The starting design was a nanobody (VHH) set against a PemK/MazF family toxin from a type II toxin-antitoxin system of Enterobacterales.

Target: MTASANQDTSFTPFFPLATPGSIVWTAFHQLAGVPSKYRPALVIANDPESHAVILAYGTSSTKKVFPGEFIIPKSDPDWAMTGLEVDTKFDLGNTVQLHYTSQWFARAPAPKTKIPQPTNPVMGNLTPQAYKDVAVASTQIKK

Starting design: QVQLQESGGGLVQPGGSLRLSCAASGTSLSSLVVGWYRQAPGKERELVASIIGESYTDYAESVEGRFTISRDNVKNTLYLQMNSLKPEDTAMYYCRDFSRGSWGQGTQVTVSS

A model of the two together, with the target as the first chain:
């Protein structure tokens, strides 16, 4: 009774586990254990056993592109499938593994008026052109 | 921890075929980029073929039309079907899960009369 009344807050898992190539809504920062500063991130891999994803955060800083990086530009003919709002750069050489829970993720933002907010963090996917760019960028990563 | 084990290499005559396999063991992972690399004596390791996402494939120009990469998600195995083999395909072949930086130990392919 008293022990359960003093239970610590636990994080809510999201399902299904995001798949590689998905773009997800991910906290960049933790402030006193509270996730903050959400931004798009590209799922690079997942690990069902630990209920985790490996991802690269997106950035709107697109002036320079270094080896292992690629940009999904607003001019992409399939832009609508990404869920992105601005030109976004991803760095395949800079990844992190995060538990797929409310500790680091939130439901993706509602895409437009009158459309319900998604029930999970997935906001979109890579485009056909972005897959080609991933192929090129992946050859440029040093171990 | 993912461990990768290549098999299917061997000695083959020019024009022959081989099928390489890469079995993953330990933690089973779904990765954006998986592929095959090769390293000939005295040369740097080079990309041969990769799968990005579920079905996007990419091939080195030197093997396009002759090699086919495929994946069996049930068996957690990556394959490289190599047809019309040439002496210049002689190399140690490695599979890689790029998203985790894992390499296999390699399997030798030798194409010689």
């Amino acid at each position: 009774m008293t022990a359960s009344a003093n239970q610590d807050t636990s994080f809510t898992p999201f399902f299904p586990l995001a798949t590689p190539g998905s773009i997800v809504w991910t906290a960049f920062h933790q402030l006193a254990g509270v996730p903050s500063k959400y931004r798009p991130a590209l799922v690079i891999a997942n690990d069902p056993e630990s209920h985790a994803v490996i991802l690269a955060y997106g950035t709107s800083s697109t002036k320079k592109v270094f080896p292992g990086e690629f940009i999904i530009p607003k001019s992409d003919p399939d832009w609508a499938m990404t869920g992105l709002e601005v030109d976004t750069k991803f760095d395949l050489g800079n990844t992190v593994q995060l538990h797929y829970t409310s500790q680091w993720f939130a439901r993706a933002p509602a895409p437009k008026t009158k459309i319900p907010q998604p029930t999970n963090p997935v906001m979109g996917n890579l485009t056909p052109q972005a897959y080609k760019d991933v192929a090129v960028a992946s050859t440029q990563i040093k171990k | 921890q993912v461990q990768l084990q290549e098999s299917g290499g061997g000695l083959v005559q020019p024009g022959g075929s081989l099928r390489l396999s890469c079995a993953a063991s330990g933690t089973s992972l779904s990765s954006l980029v998986v592929g095959w690399y090769r390293q000939a004596p005295g040369k740097e390791r080079e990309l041969v073929a990769s799968i990005i996402g579920e079905s996007y494939t990419d091939y080195a120009e030197s093997v396009e039309g002759r090699f086919t990469i495929s994946r069996d998600n049930v068996k957690n195995t990556l394959y490289l079907q190599m047809n019309s083999l040439k002496p210049e395909d002689t190399a140690m072949y490695y599979c890689r899960d790029f998203s985790r930086g894992s390499w296999g130990q390699g399997t030798q392919v030798t194409v010689s009369s």

Residues are numbered sequentially along each chain, not by an antibody scheme. All structures and outcomes here are computed predictions, and real binding may differ.

The binder's CDR1 lay along a target strand, with backbone hydrogen bonds from binder S30 and L32 to target N46 and I44. In CDR2, I52 and Y56 rested on the target helix around Y131. In CDR3, F98 met target L92, S138 and I141, and S99 met target I44.

The first variant was S30N, at a CDR1 serine that lay against target P20 besides pairing with the N46 backbone. Predicted affinity increased, making this the running best. The asparagine kept the backbone pairing and gave up P20, but packed against target N46 and added a hydrogen bond to it. Its longer amide side chain probably suited that polar neighbour.

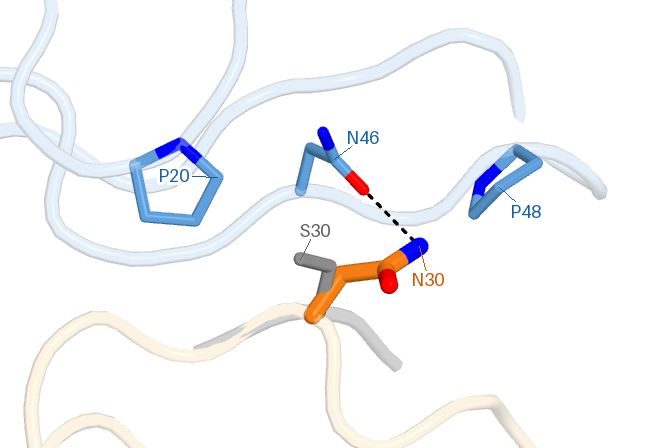
S30N is shown near target P20, N46 and P48, with the old side chain gray, the new one orange and target residues blue. Throughout, dashed lines are the polar contacts of just the one model drawn; the text goes by what most predictions agree on, which may be fewer bonds.

Next came T27N+G53R+Y56L. Binder T27 had hydrogen-bonded to target D47, G53 had grazed Y131, and Y56 had covered Y131 and K132. This variant was expected to be a much weaker binder. R53 gained a hydrogen bond to target Y131, but N27 merely leaned on D47 and L56 no longer reached K132. Either loss may have mattered.

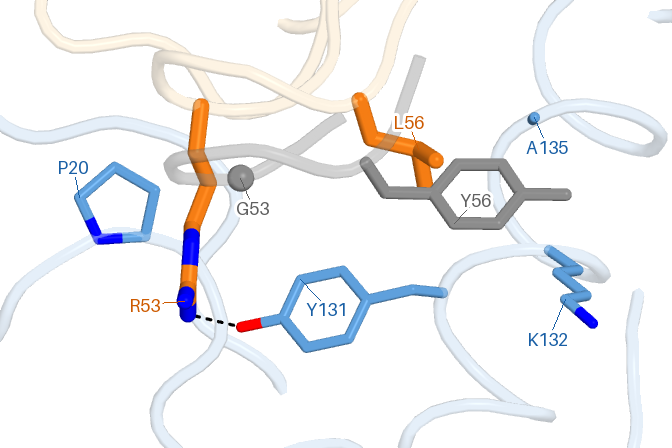
Y56L and G53R are shown with target Y131, K132 and A135.

G26S+S28Y+S31T altered CDR1 residues that only brushed the target: G26 at E49, S28 at P48, and S31 at P20, I44 and A45. The combination was predicted to be neutral and was not kept. S26 and Y28 found no lasting partner, and T31 stayed as marginal as the serine, suggesting that these side chains contributed little.

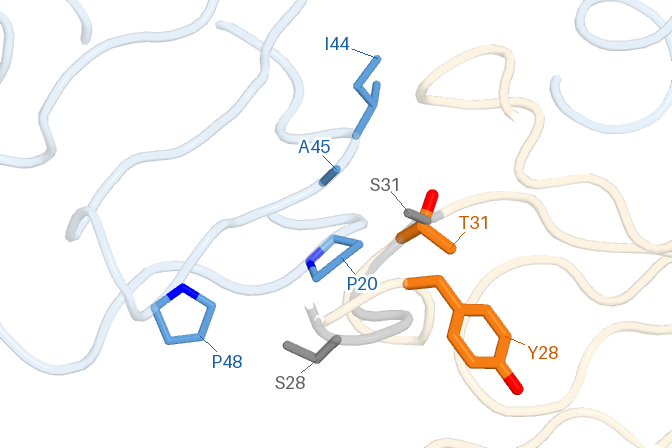
S31T and S28Y appear beside target P20, I44, A45 and P48.

S28T+N30S+Y56L replaced the serine near target P48, the asparagine bonded to N46, and the tyrosine on Y131 and K132. Predicted affinity decreased sharply. T28 made no consistent contact, S30 still hydrogen-bonded to target N46 without packing against it, and L56 reached both of the tyrosine's partners. Undoing S30N probably cost something, and leucine may have been a poor substitute for a flat ring.

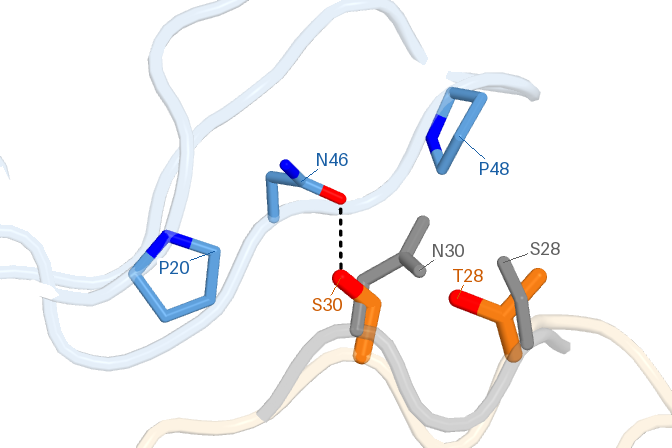
N30S and S28T are drawn with target P20, N46 and P48.

In G26H+V33Q+Y56E, the residues replaced had skimmed target E49, rested on S138, and covered Y131 and K132, respectively. The set was predicted to be severely damaging. No reliable binding arrangement emerged, so there were no new contacts to read. Crowding at 33 or loss of the ring at 56 could have been responsible.

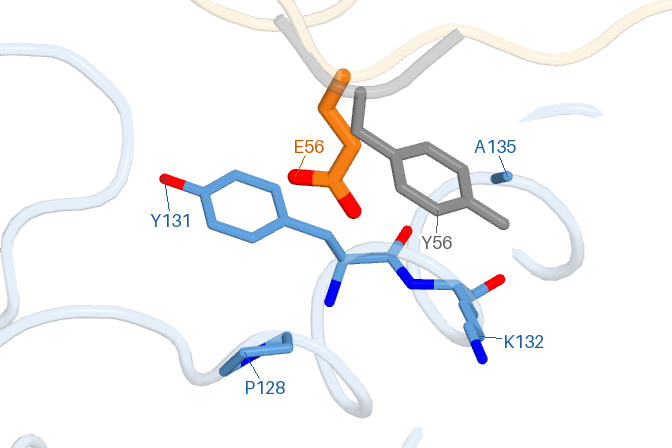
Y56E is shown near target Y131, K132 and A135, with the variant laid onto the earlier design's pose.

S99P changed a CDR3 serine that sat against target I44 and hydrogen-bonded to its backbone. The variant was predicted to bind more weakly. Proline touched target I44 and A45 without that bond. Despite some new packing elsewhere, binder R100 lost its hydrogen bond to the target N46 backbone, and N30 packed less against N46. The rigid ring may have bent the loop unfavourably.

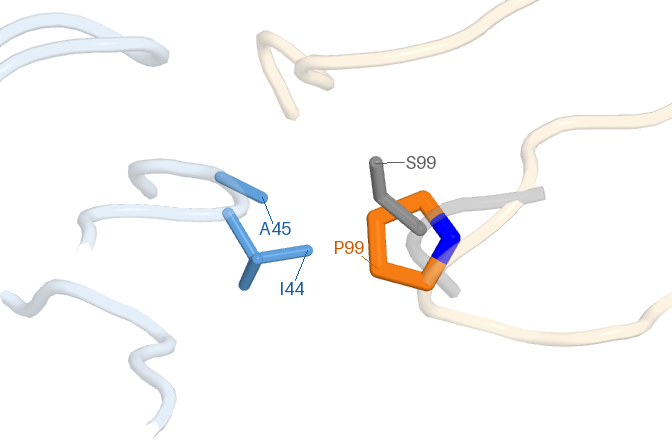
S99P is shown beside target I44 and A45.

L32M followed, at a CDR1 leucine nestled among target P20, I44, L126 and V134. Predicted affinity decreased. Methionine kept the backbone pairing with target I44 but traded L126 for L42. Branched leucine probably filled this hydrophobic pocket better than a slimmer, more flexible chain.

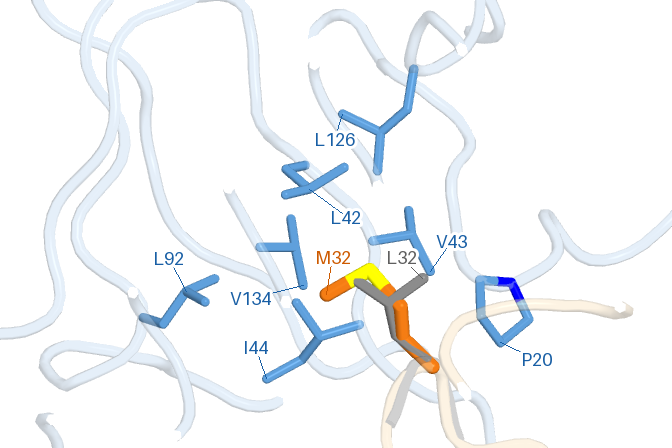
L32M is shown among target P20, L42, I44, L126 and V134.

S31L+L32P+Y56L changed that same leucine, the lightly engaged serine before it, and the tyrosine on target Y131 and K132. The result was expected to be a far weaker binder, and it could not be placed on the target with confidence. Proline lacks the amide hydrogen used in strand pairing, which made L32P a plausible culprit, though it was not tested alone.

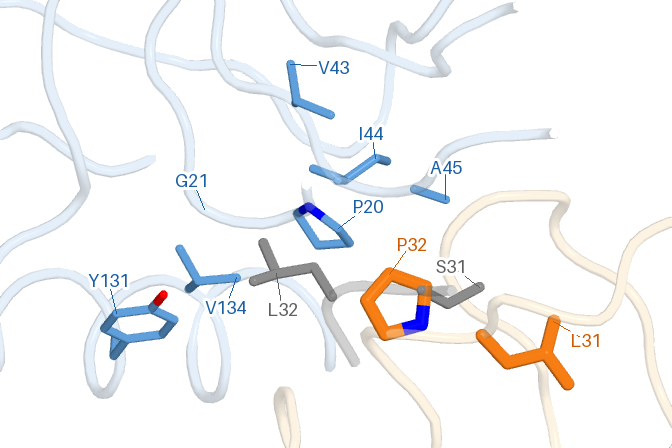
L32P and S31L appear with target P20, I44, A45 and V134.

I52W was made in CDR2, where isoleucine contacted target Y131, V134 and A135. It was predicted to be strongly deleterious. Tryptophan left A135 and reached target P20, G21 and L126, while the binder shifted so that S31 took over N30's bonds to target N46. The large ring apparently did not fit the original arrangement.

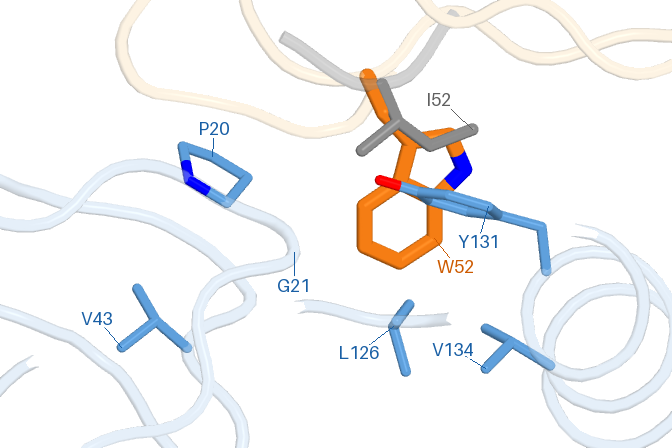
I52W is shown with target P20, G21, L126, Y131 and V134, with the old binder laid onto the new pose.

I52V replaced the same isoleucine on target Y131, V134 and A135. This variant was predicted to bind more tightly and became the running best. Valine retained those partners, and binder Y56 now also reached target A135. Removing one carbon may have let CDR2 settle closer to the helix.

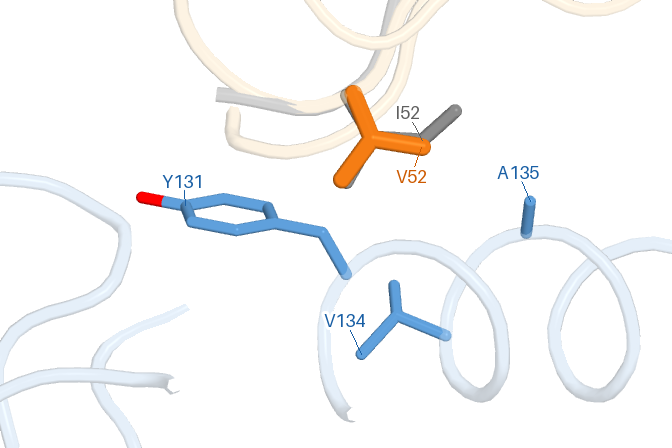
I52V is shown against target Y131, V134 and A135.

D58K reversed the charge of a CDR2 residue that had no regular contact with the target. The change was predicted to be deleterious. The lysine only grazed target A135, and the contacts did not explain the result.

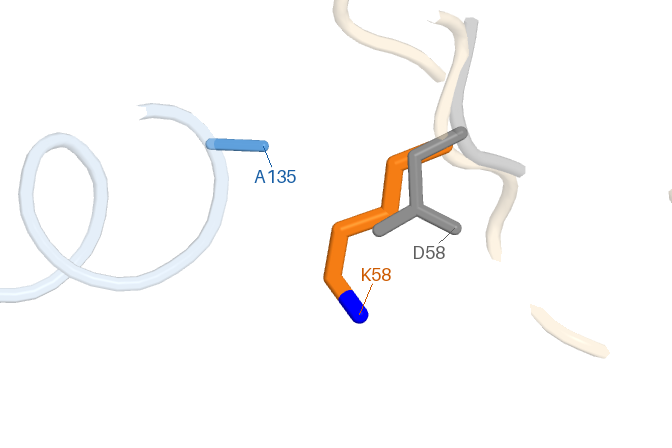
D58K is drawn with target A135.

V33S+S99A+G101F involved the valine on target S138, the serine bonded to the I44 backbone, and a CDR3 glycine that scarcely met K143. Together they were predicted to be advantageous, and the running best took on all three. S33 hydrogen-bonded to target S138, A99 stayed against I44 without the serine's bond, and F101 spread over G93, I141 and K143. The new polar pairing and added aromatic surface may both have helped, but neither was isolated.

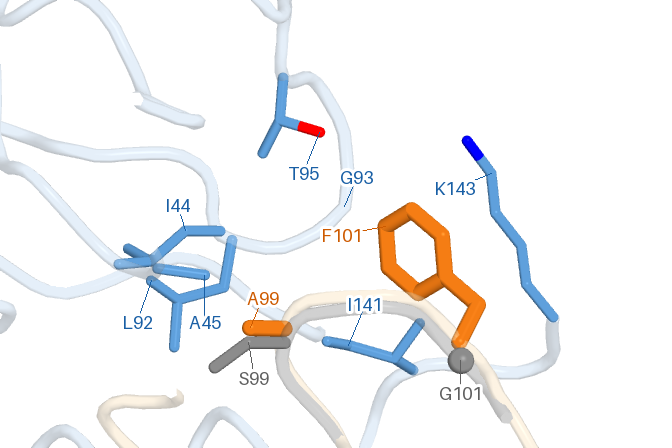
G101F and S99A are shown with target I44, G93, I141 and K143.

A99I enlarged the alanine resting on target I44. Predicted affinity decreased steeply. Isoleucine found no additional partner, while binder R96 lost its hydrogen bond to the target K143 backbone and F101 came away from G93. The branched bulk probably displaced CDR3.

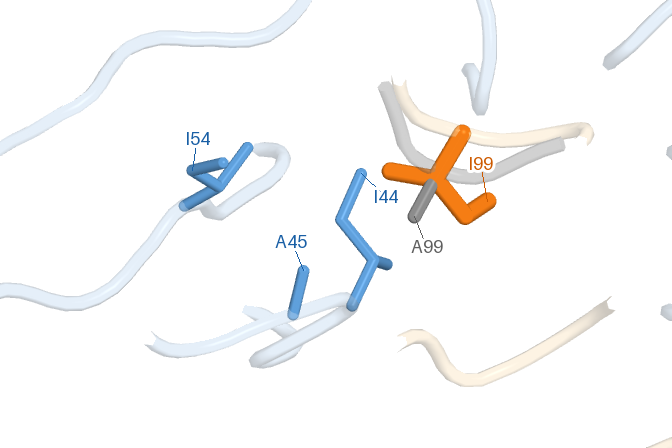
A99I appears beside target I44, A45 and I54.

Y56F removed the hydroxyl from the tyrosine lying on target Y131, K132 and A135. The variant was expected to be a weaker binder. Phenylalanine kept K132 and A135 but lost Y131. The hydroxyl may have extended or positioned the side chain, although no hydrogen bond to the target had been seen.

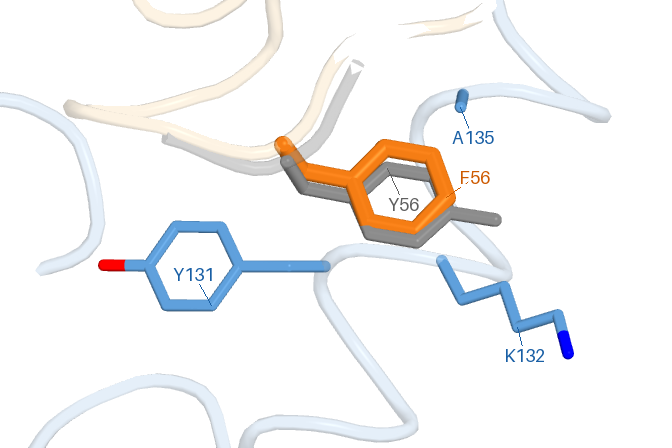
Y56F is shown with target Y131, K132 and A135.

R96P replaced the CDR3 arginine that hydrogen-bonded to the backbone of target K143. It was predicted to bind far more weakly. Proline made no stable contact and the binder moved, with S31 replacing N30 in the backbone pairing with target N46 and L32 leaving P20. Both the lost bond and proline's backbone restriction could have contributed.

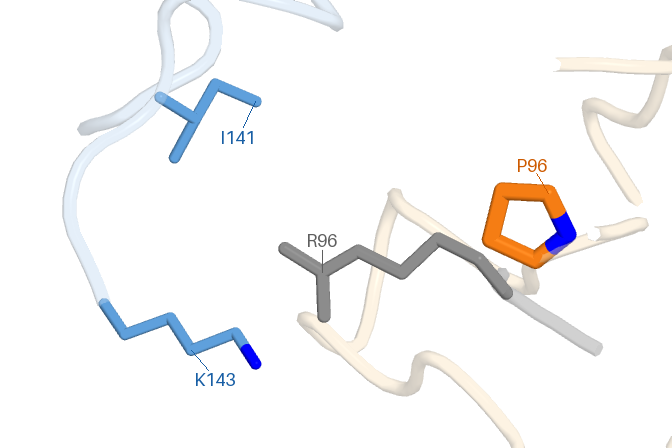
R96P is drawn near target I141 and K143.

F101Y added a hydroxyl to the ring covering target G93, I141 and K143. It was predicted to be tolerated, with essentially no change, and the running best kept phenylalanine. Tyrosine preserved the packing and hydrogen-bonded to target T95 and the L92 backbone. Those bonds may only have repaid the cost of taking the hydroxyl out of water.

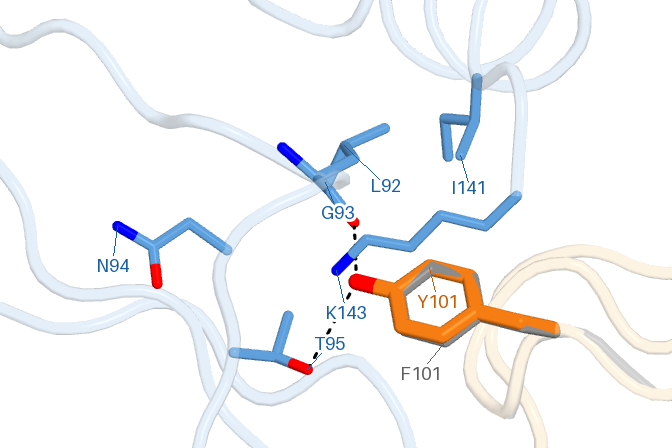
F101Y is shown with target L92, G93, T95, I141 and K143.

S33D altered the CDR1 serine hydrogen-bonded to target S138. The change was predicted to be highly damaging, and no dependable complex was obtained. Since uncharged valine and serine had both fitted here, burying a carboxylate against the helix was a likely problem.

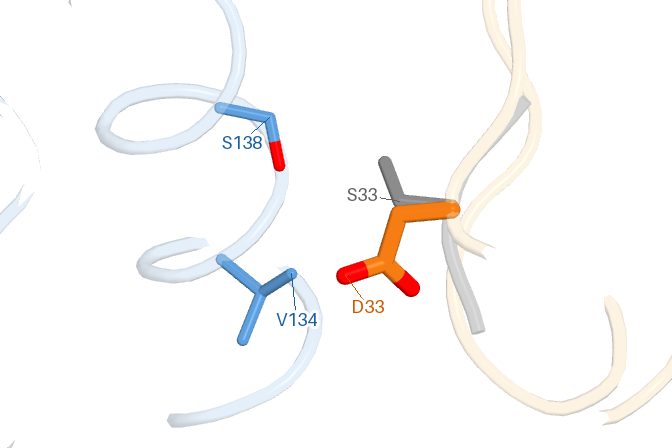
S33D is shown near target V134 and S138, with the variant laid onto the earlier design's pose.

The best design overall carried S30N+V33S+I52V+S99A+G101F. It was expected to be a much stronger binder than the starting design, and its interface was predicted with confidence.

Final design: QVQLQESGGGLVQPGGSLRLSCAASGTSLNSLSVGWYRQAPGKERELVASIVGESYTDYAESVEGRFTISRDNVKNTLYLQMNSLKPEDTAMYYCRDFARFSWGQGTQVTVSS

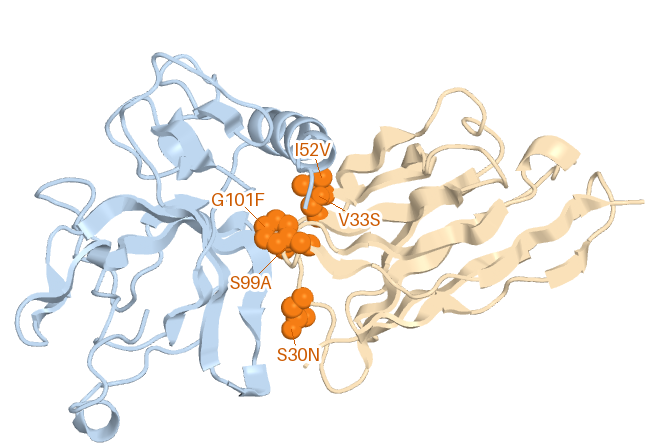
The final complex is shown with the target pale blue, the binder pale orange and side chains that differ from the start as orange spheres.

On this target, the predictions favor a CDR1 whose backbone pairs with target I44 and N46. That means asparagine at binder position 30 to engage N46, leucine at 32 for the hydrophobic pocket, and a small uncharged residue such as serine at 33, facing S138. Against target Y131 through A135, they favor compact valine at 52 and tyrosine at 56.

In CDR3, they favor arginine at 96 for the target K143 backbone, a small residue such as alanine at 99 against I44, and either phenylalanine or tyrosine at 101 over G93, I141 and K143. Binder F98, on target S138 and T139, and R100, on N46 and I54, also carried the final interface but were never varied. The predictions argue against bulk at 52 or 99, proline at 96 or 99, methionine at 32, aspartate at 33, lysine at 58, and replacing the tyrosine at 56.